Designing a minibinder against a nitroreductase

The target is a nitroreductase from the Terrabacteria group, possibly one domain of a larger protein: MPEPSFDPSDWEEGLIADMRAHRGRPSQGPLAGHPLLLMFATGAKTGERRRSILTYSVDGDDYIVAGTASGSPVTPAWVANIRANPQVVLEVANETIDATATIVDEGERPSLWDRHVEQLPWFADYPAQITDRVIPLVRLTRRGS

The starting binder has 79 residues: QEESKEYRKLNLFSFFDLAAQVAQENPELLREAAKKGDYKPFVDLFRDKAKANGYKVSGSDEELEKIFEKFFKAFFRIQ

Folding the sequences together gives this model.
Amino acid sequence: MPEPSFDPSDWEEGLIADMRAHRGRPSQGPLAGHPLLLMFATGAKTGERRRSILTYSVDGDDYIVAGTASGSPVTPAWVANIRANPQVVLEVANETIDATATIVDEGERPSLWDRHVEQLPWFADYPAQITDRVIPLVRLTRRGS
Amino acid sequence: QEESKEYRKLNLFSFFDLAAQVAQENPELLREAAKKGDYKPFVDLFRDKAKANGYKVSGSDEELEKIFEKFFKAFFRIQ
Repeated sequence: MPEPSFDPSDWEEGLIADMRAHRGRPSQGPLAGHPLLLMFATGAKTGERRRSILTYSVDGDDYIVAGTASGSPVTPAWVANIRANPQVVLEVANETIDATATIVDEGERPSLWDRHVEQLPWFADYPAQITDRVIPLVRLTRRGS
Repeated sequence: QEESKEYRKLNLFSFFDLAAQVAQENPELLREAAKKGDYKPFVDLFRDKAKANGYKVSGSDEELEKIFEKFFKAFFRIQ
């Protein structure tokens, strides 16, 4: 099968299937063992459901995600989506939960970033790579049961 | 006298897994590619990495650039 026919969306579906089979931690590939969640948000421009695969850390009962986009100079679109509508649905560790996404304020951000890096050491280098934008840090809080 | 070297073909998963590995090893190169919209330097490095691992890559540069631009927009959001 020639490379030009390869579709990244098929790779992404394979990753999601692997996540679901292994409580959010893929069993193979470059993200093996990484704690991943699915976040379903409302598109800020279209109103359509948008799915993101994100690496997370845990802070108490909350999940923490960062708008690092692997060092991209462009803030990922999901940040704008959750700003416009903070109500999201998460699929995390084989649970589906309704959650509220809150961008962490400057007072809390430094200590929360340090705890994020403690759990995800490879995130430590992003501030040096991303020098022309603020990296958003987002707290995902369960909304009632 | 020439040594015949048999290279394997990448499948969908090994292709994108290798691309992600190259990106993780070369974050500055990938950041520049995304900023400039020019993935040719990444394609070159990917071909070198694939060959070093015993794979052949048959797509054109233009085809691979398009695939990688699409892939890294999706993959970049994960981390």

The site has two parts. Binder helices 2 and 5 lie against the target's flexible-looking N-terminal stretch, around F6, P8 and W11, and against loop residues P30 and L31. The binder's C-terminal end makes backbone hydrogen bonds with target T55, T68, S70 and Y126.

Every structure and every effect on binding described here is a computational prediction, not a measurement. Each mutant is built on, and compared with, the best design so far, called the template.

1. K70F replaces a lysine in binder helix 5 that forms a salt bridge with target D7 and rests against P8. The mutant is predicted to bind much more weakly, and the template stays. No reliable binding mode emerges. Phenylalanine cannot pair with an aspartate, so the lost charge is a plausible cause.

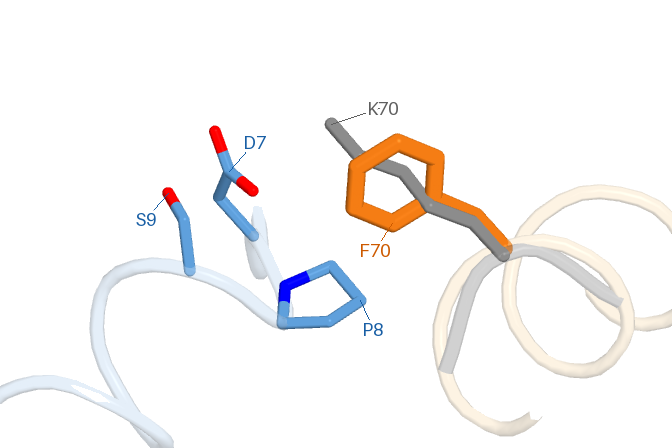
K70F laid onto the template's pose near target D7, P8 and S9, with the old side chain gray, the new one orange and target residues blue. In every panel, a dashed line is a polar contact in that particular model; a bond that most other predictions lack is treated as absent in the text.

2. E63I changes a helix 5 glutamate that touches target P4. Predicted affinity decreases, so E63 is kept. Isoleucine still touches P4, and binder Q79 even gains a backbone hydrogen bond with target S70. These contacts do not explain the loss.

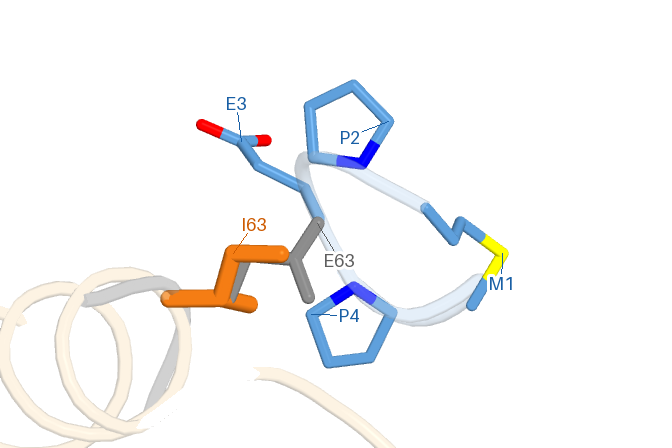
E63I beside target E3 and P4, with the old binder laid onto the new pose.

3. This mutant combines L12K, E63V, F71D and F76Y. In the template, L12 contacts target F6 and D10, E63 contacts P4, F71 contacts P8 and W11, and F76 hydrogen-bonds to S70 through its backbone. Predicted affinity falls steeply, and the set is discarded. The complex cannot be modelled with confidence. Putting charges at the hydrophobic positions 12 and 71 may be costly, but no single substitution can be blamed.

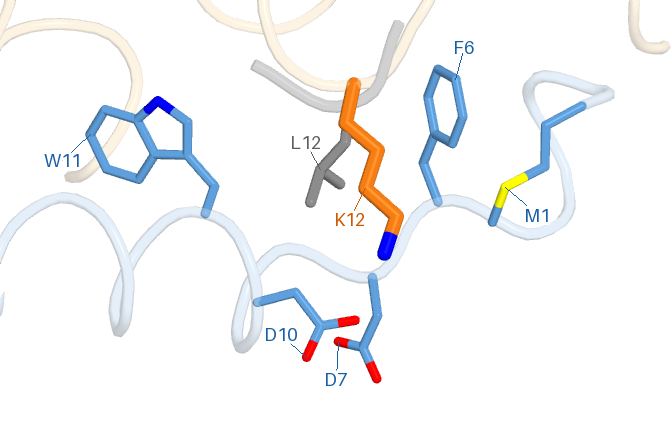
L12K laid onto the template's pose, near target F6, D10 and W11.

4. R77E reverses the charge of a helix 5 residue that only grazes target I53 and L54. The mutant is predicted to bind more tightly and becomes the template. E77 lies against target P76 and W78, while binder F13 picks up G14. The shorter, acidic side chain may fit this spot better than arginine, although it forms no salt bridge.

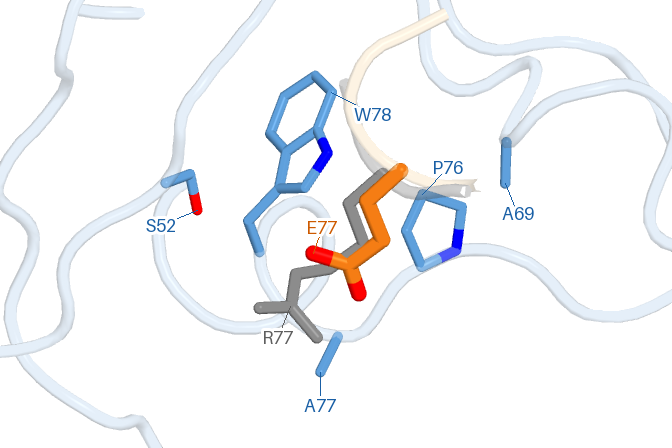
R77E with target A69, P76 and W78.

5. F71Q removes a helix 5 ring that sits against target P8 and W11. A large decrease in predicted affinity follows, and F71 stays. The model finds no convincing placement for the binder. Proline and tryptophan offer largely nonpolar faces, which a polar amide probably covers poorly.

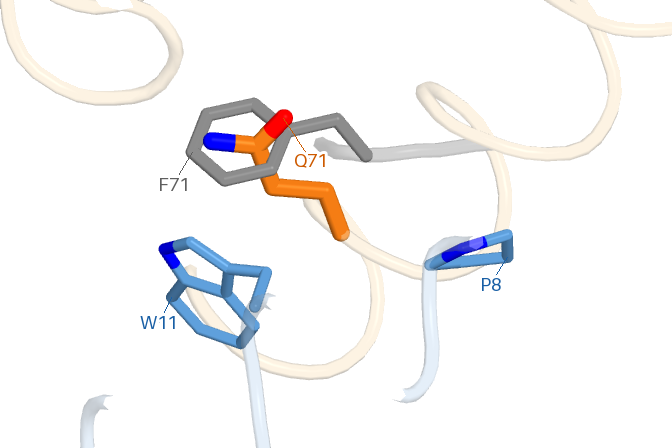
F71Q next to target P8 and W11.

6. F15Y, F16Y, S58E and F75W are made together. Binder F15 touches target E3 and F6, while F16 touches F6, D7, P8 and W11. S58, in a loop, hydrogen-bonds to E3, and F75 meets W11, P30 and L31. The mutant is predicted to bind far more weakly and is dropped. W75 keeps the old partners, but Y15 retains only F6, Y16 only W11, and E58 has no lasting contact. Binder L12 and F71 also lose F6 and P8, respectively, though Q79 gains F123. The hold on the target's N-terminal stretch seems to loosen, with the responsible substitution unknown.

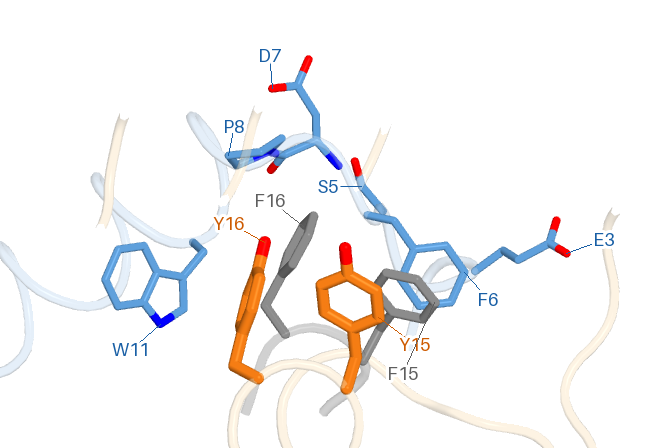
F15Y and F16Y among target E3, F6, D7, P8 and W11.

7. I78V trims one carbon from a helix 5 residue that contacts target L31 and I53 and hydrogen-bonds to T55 through its backbone. Predicted affinity drops sharply, so the template is unchanged. No dependable pose is found. Valine has the same backbone groups, which suggests that the side chain needs enough reach to fill this hydrophobic patch.

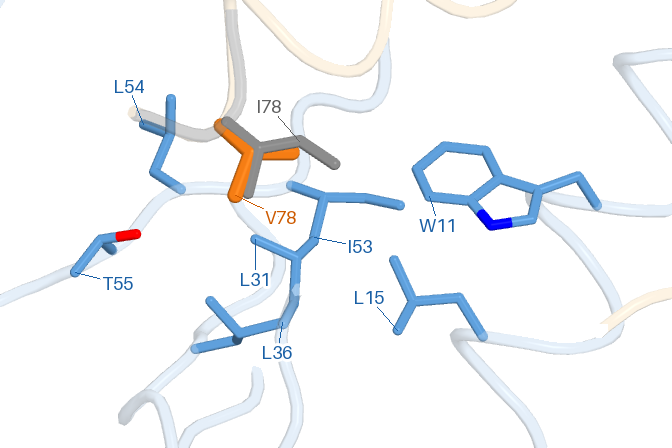
I78V near target L31, I53 and T55.

8. Here Q24V, E77K and Q79F accompany I78V. Binder Q24 just brushes target P30, E77 lies against P76 and W78, and I78 holds L31, I53 and T55. The terminal Q79 touches L31 and hydrogen-bonds to T68, W122 and Y126. Much weaker binding is predicted, and none of the four is kept. Again there is no trustworthy pose. I78V does this by itself, so we learn little about the other three.

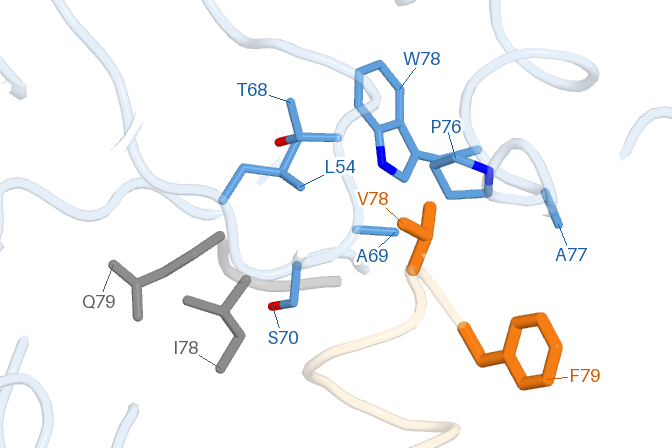
Q79F and I78V laid onto the template's pose, near target L54, T68, S70 and W78.

9. D17S shortens a helix 2 aspartate that hydrogen-bonds to target W11 and touches P30. The mutant is predicted to bind more weakly, and D17 remains. Serine makes no persistent contact with the target. It can form hydrogen bonds, but is probably too short to reach a partner from here.

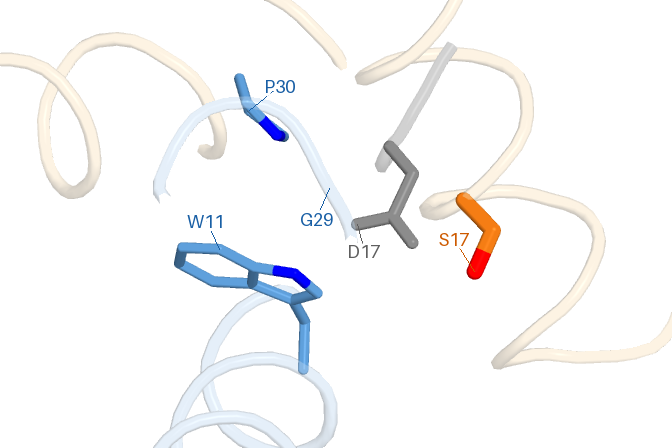
D17S beside target W11, G29 and P30.

10. K70Y returns to the lysine that pairs with target D7 and touches P8. Predicted affinity decreases greatly, and the lysine is retained. Tyrosine contacts P8 and S9 and hydrogen-bonds to E12, but the salt bridge is gone, and binder F16 loses F6, D7 and P8. Taken with K70F, this suggests that a ring is a poor replacement for a flexible cation near these acidic residues.

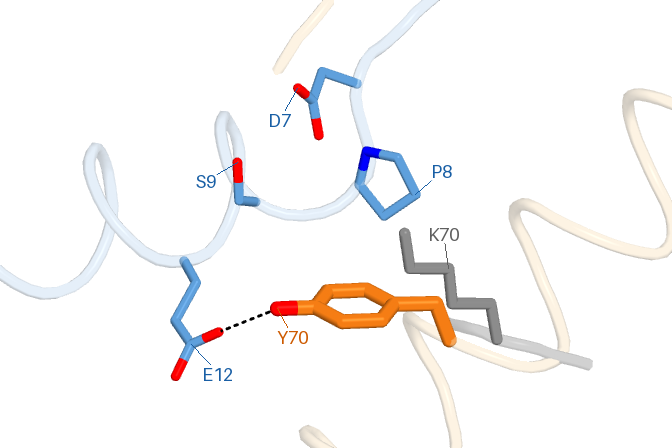
K70Y with target D7, P8, S9 and E12.

11. K56R alters a binder loop residue in marginal contact with target E3. Predicted affinity is essentially unchanged, and the template stays. Arginine forms no stable contact, as might be expected when the charge is conserved at the fringe of an interface.

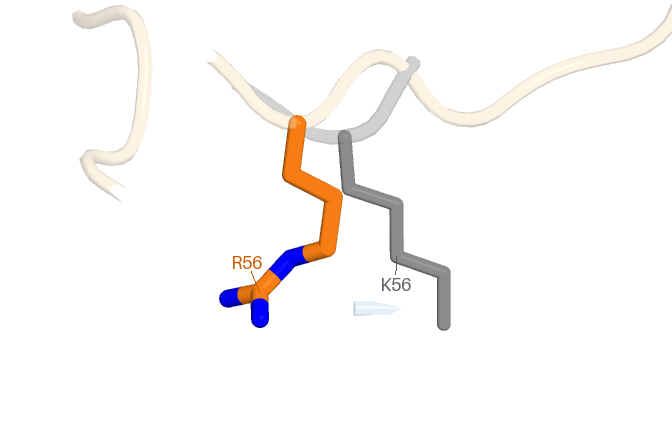
K56R, with no target residue close enough to be drawn.

12. F16M replaces the helix 2 ring that contacts target F6, D7, P8 and W11. This mutant is predicted to bind much more tightly, and it is the new template. The pose shifts, and M16 now meets target L15 and P30. Binder L12 exchanges D10 for G14, F13 exchanges G14 for D18 and Q28, and F71 lets go of P8. A slender, flexible hydrophobic chain may allow helix 2 to settle against the target's helix and neighboring loop in a way the rigid ring does not.

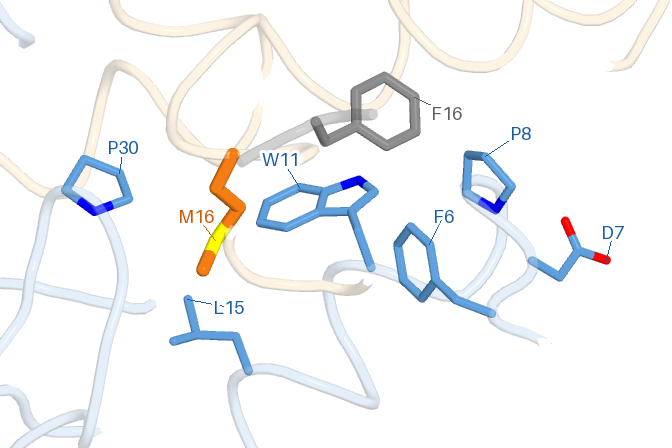
F16M among target F6, P8, W11, L15 and P30.

13. L12F enlarges a helix 2 residue that now lies against target F6, W11 and G14. The prediction is for far weaker binding, so L12 stays. The ring keeps those partners and adds L15 and D18, while binder M16 gains W11 and binder R31 loses P73. The contacts alone do not account for the result. The larger side chain may crowd the helices, a reminder that more contact need not mean a better fit.

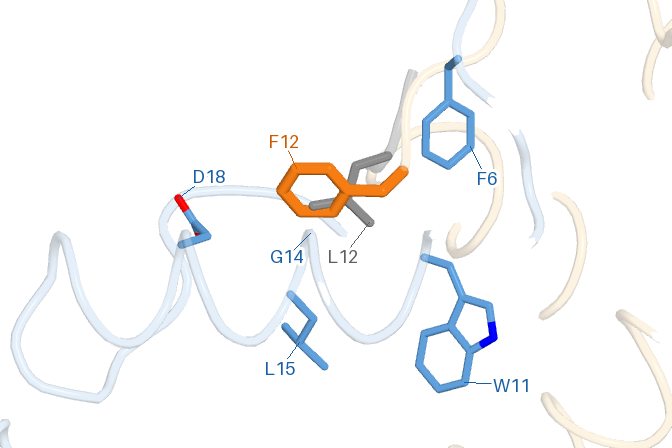
L12F against target F6, W11, G14, L15 and D18.

14. This mutant carries F42V, A74T, F75Y and I78M. Binder F42, in helix 4, has no regular target contact. A74 touches target W11, F75 touches W11, P30 and L31, and I78 touches L31, L36 and I53 while bonding to T55. Predicted affinity increases, and all four enter the template. V42 stays out of the interface, T74 keeps W11, and Y75 keeps P30 and L31 but releases W11. M78 preserves I53 and the T55 bonds, and trades L31 and L36 for W11 and L15. Binder M16 also gains W11, and R31 loses P73. A longer chain at 78 would fit the lesson of I78V, but the credit belongs to the group.

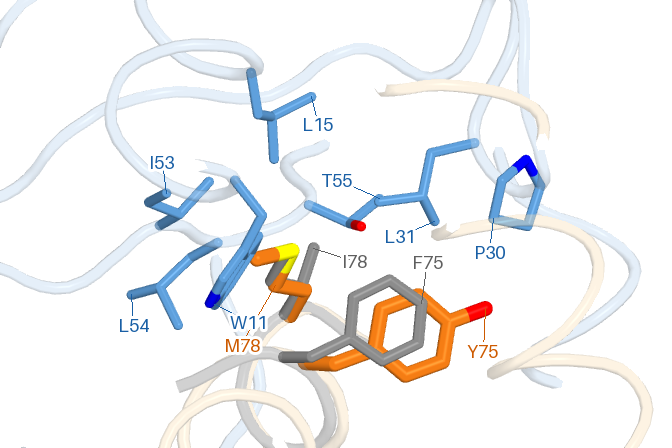
I78M and F75Y near target W11, L15, P30, L31, I53 and T55.

15. F13D, F15N, D17E and F71L come as a set. Binder F13 contacts target D18, Q28 and G29, F15 contacts F6, P8 and W11, D17 contacts G29, and F71 contacts W11. The mutant is predicted to bind much more weakly and is set aside. Its position on the target is uncertain. Three rings go at once, and D13 would bring a negative charge near target D18. Either could matter, but the effects cannot be separated.

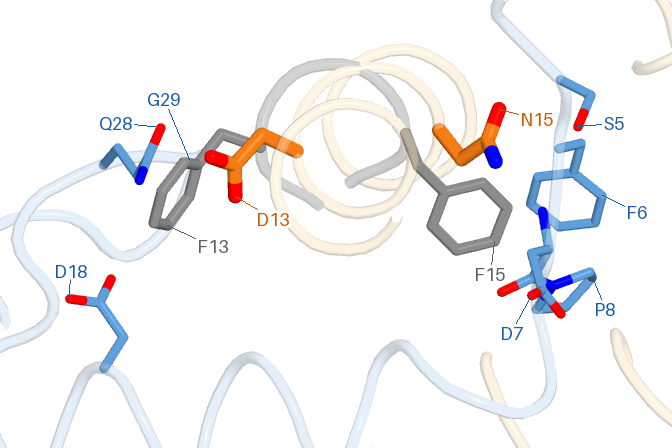
F13D and F15N laid out near target F6, P8, D18, Q28 and G29.

16. F13I changes only the helix 2 ring that spans target D18, Q28 and G29. Predicted affinity falls a long way, and F13 is kept. Isoleucine reaches only Q28. Hydrophobicity is apparently not enough here, and the broad, flat ring may be what bridges the target's helix and loop.

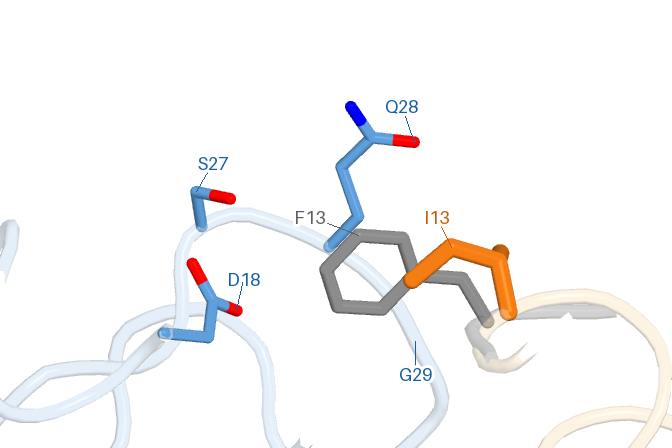
F13I beside target D18, Q28 and G29.

17. E77F puts a ring in place of the glutamate that now touches target P76. Binding is predicted to be much weaker, leaving the template as it is. F77 contacts P76 and W78, binder K70 gains a salt bridge with E12, and M78 gains L31 and L36. However, binder F76 loses its backbone hydrogen bonds with S70, and M16 loses W11. The bulky ring may push the neighboring backbone out of place.

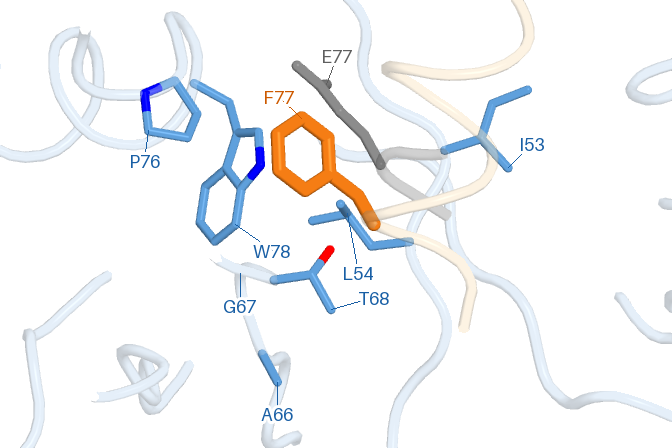
E77F near target L54, T68, P76 and W78.

18. F15I, D17N, A20S and E77L are combined. Binder F15 rests against target F6, P8 and W11, D17 against G29, A20 against P30, and E77 against P76. Predicted affinity decreases steeply, and the substitutions are not adopted. No credible complex is obtained. Losing the ring at 15 or the acid at 77 could contribute, but this mutant isolates neither.

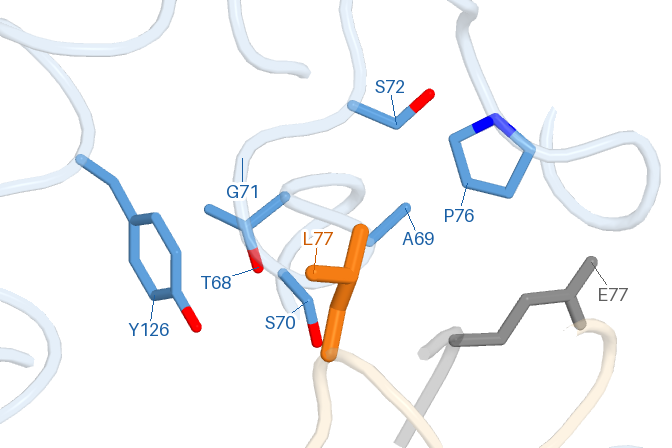
E77L laid onto the template's pose, near target T68, S70 and P76.

The best design is mutant 14, which carries F16M, F42V, A74T, F75Y, R77E and I78M. Its interface is modelled with confidence, and it is predicted to bind much more tightly than the starting binder.

Its sequence is: QEESKEYRKLNLFSFMDLAAQVAQENPELLREAAKKGDYKPVVDLFRDKAKANGYKVSGSDEELEKIFEKFFKTYFEMQ

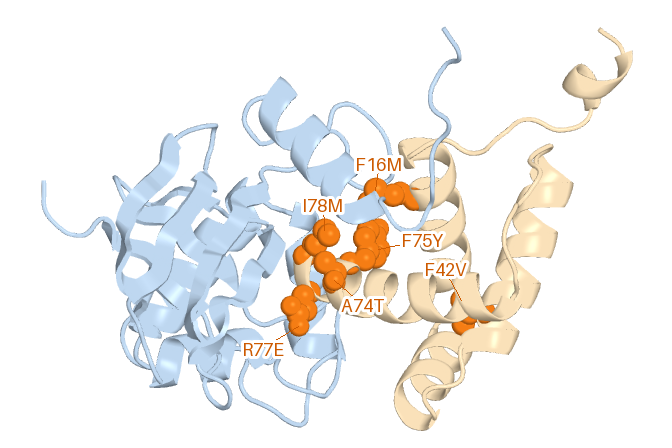
The final complex, with the target pale blue, the binder pale orange and the side chains that differ from the start shown as orange spheres.

What does this target want from a binder? The predictions favor a largely hydrophobic face built around target W11, which binder L12, F15, M16, F71, T74 and M78 all touch. They favor a flexible methionine at 16, leucine over phenylalanine at 12, and phenylalanine at 13 and 71. D17, A20 and Y75 line the target loop from G29 to L31, and aspartate does better than serine at 17.

At the binder's C-terminal end, the predictions favor intact backbone hydrogen bonds from F76 to target S70, from M78 to T55, and from Q79 to T68, S70 and Y126. Position 78 appears to need a hydrophobic chain longer than valine, and position 77 prefers glutamate to arginine or phenylalanine. M78, T74, Y75 and V42 are supported only as a group.

The predictions argue against a polar replacement for F71, against isoleucine at 13 or 63, and against rings at 12, 70 and 77. The evidence at 63, 70 and 71 predates the shift in pose, and E63 and K70 make no steady contact in the final model. Throughout, the predictions favor side chains of the right size and shape over those that merely touch more of the target.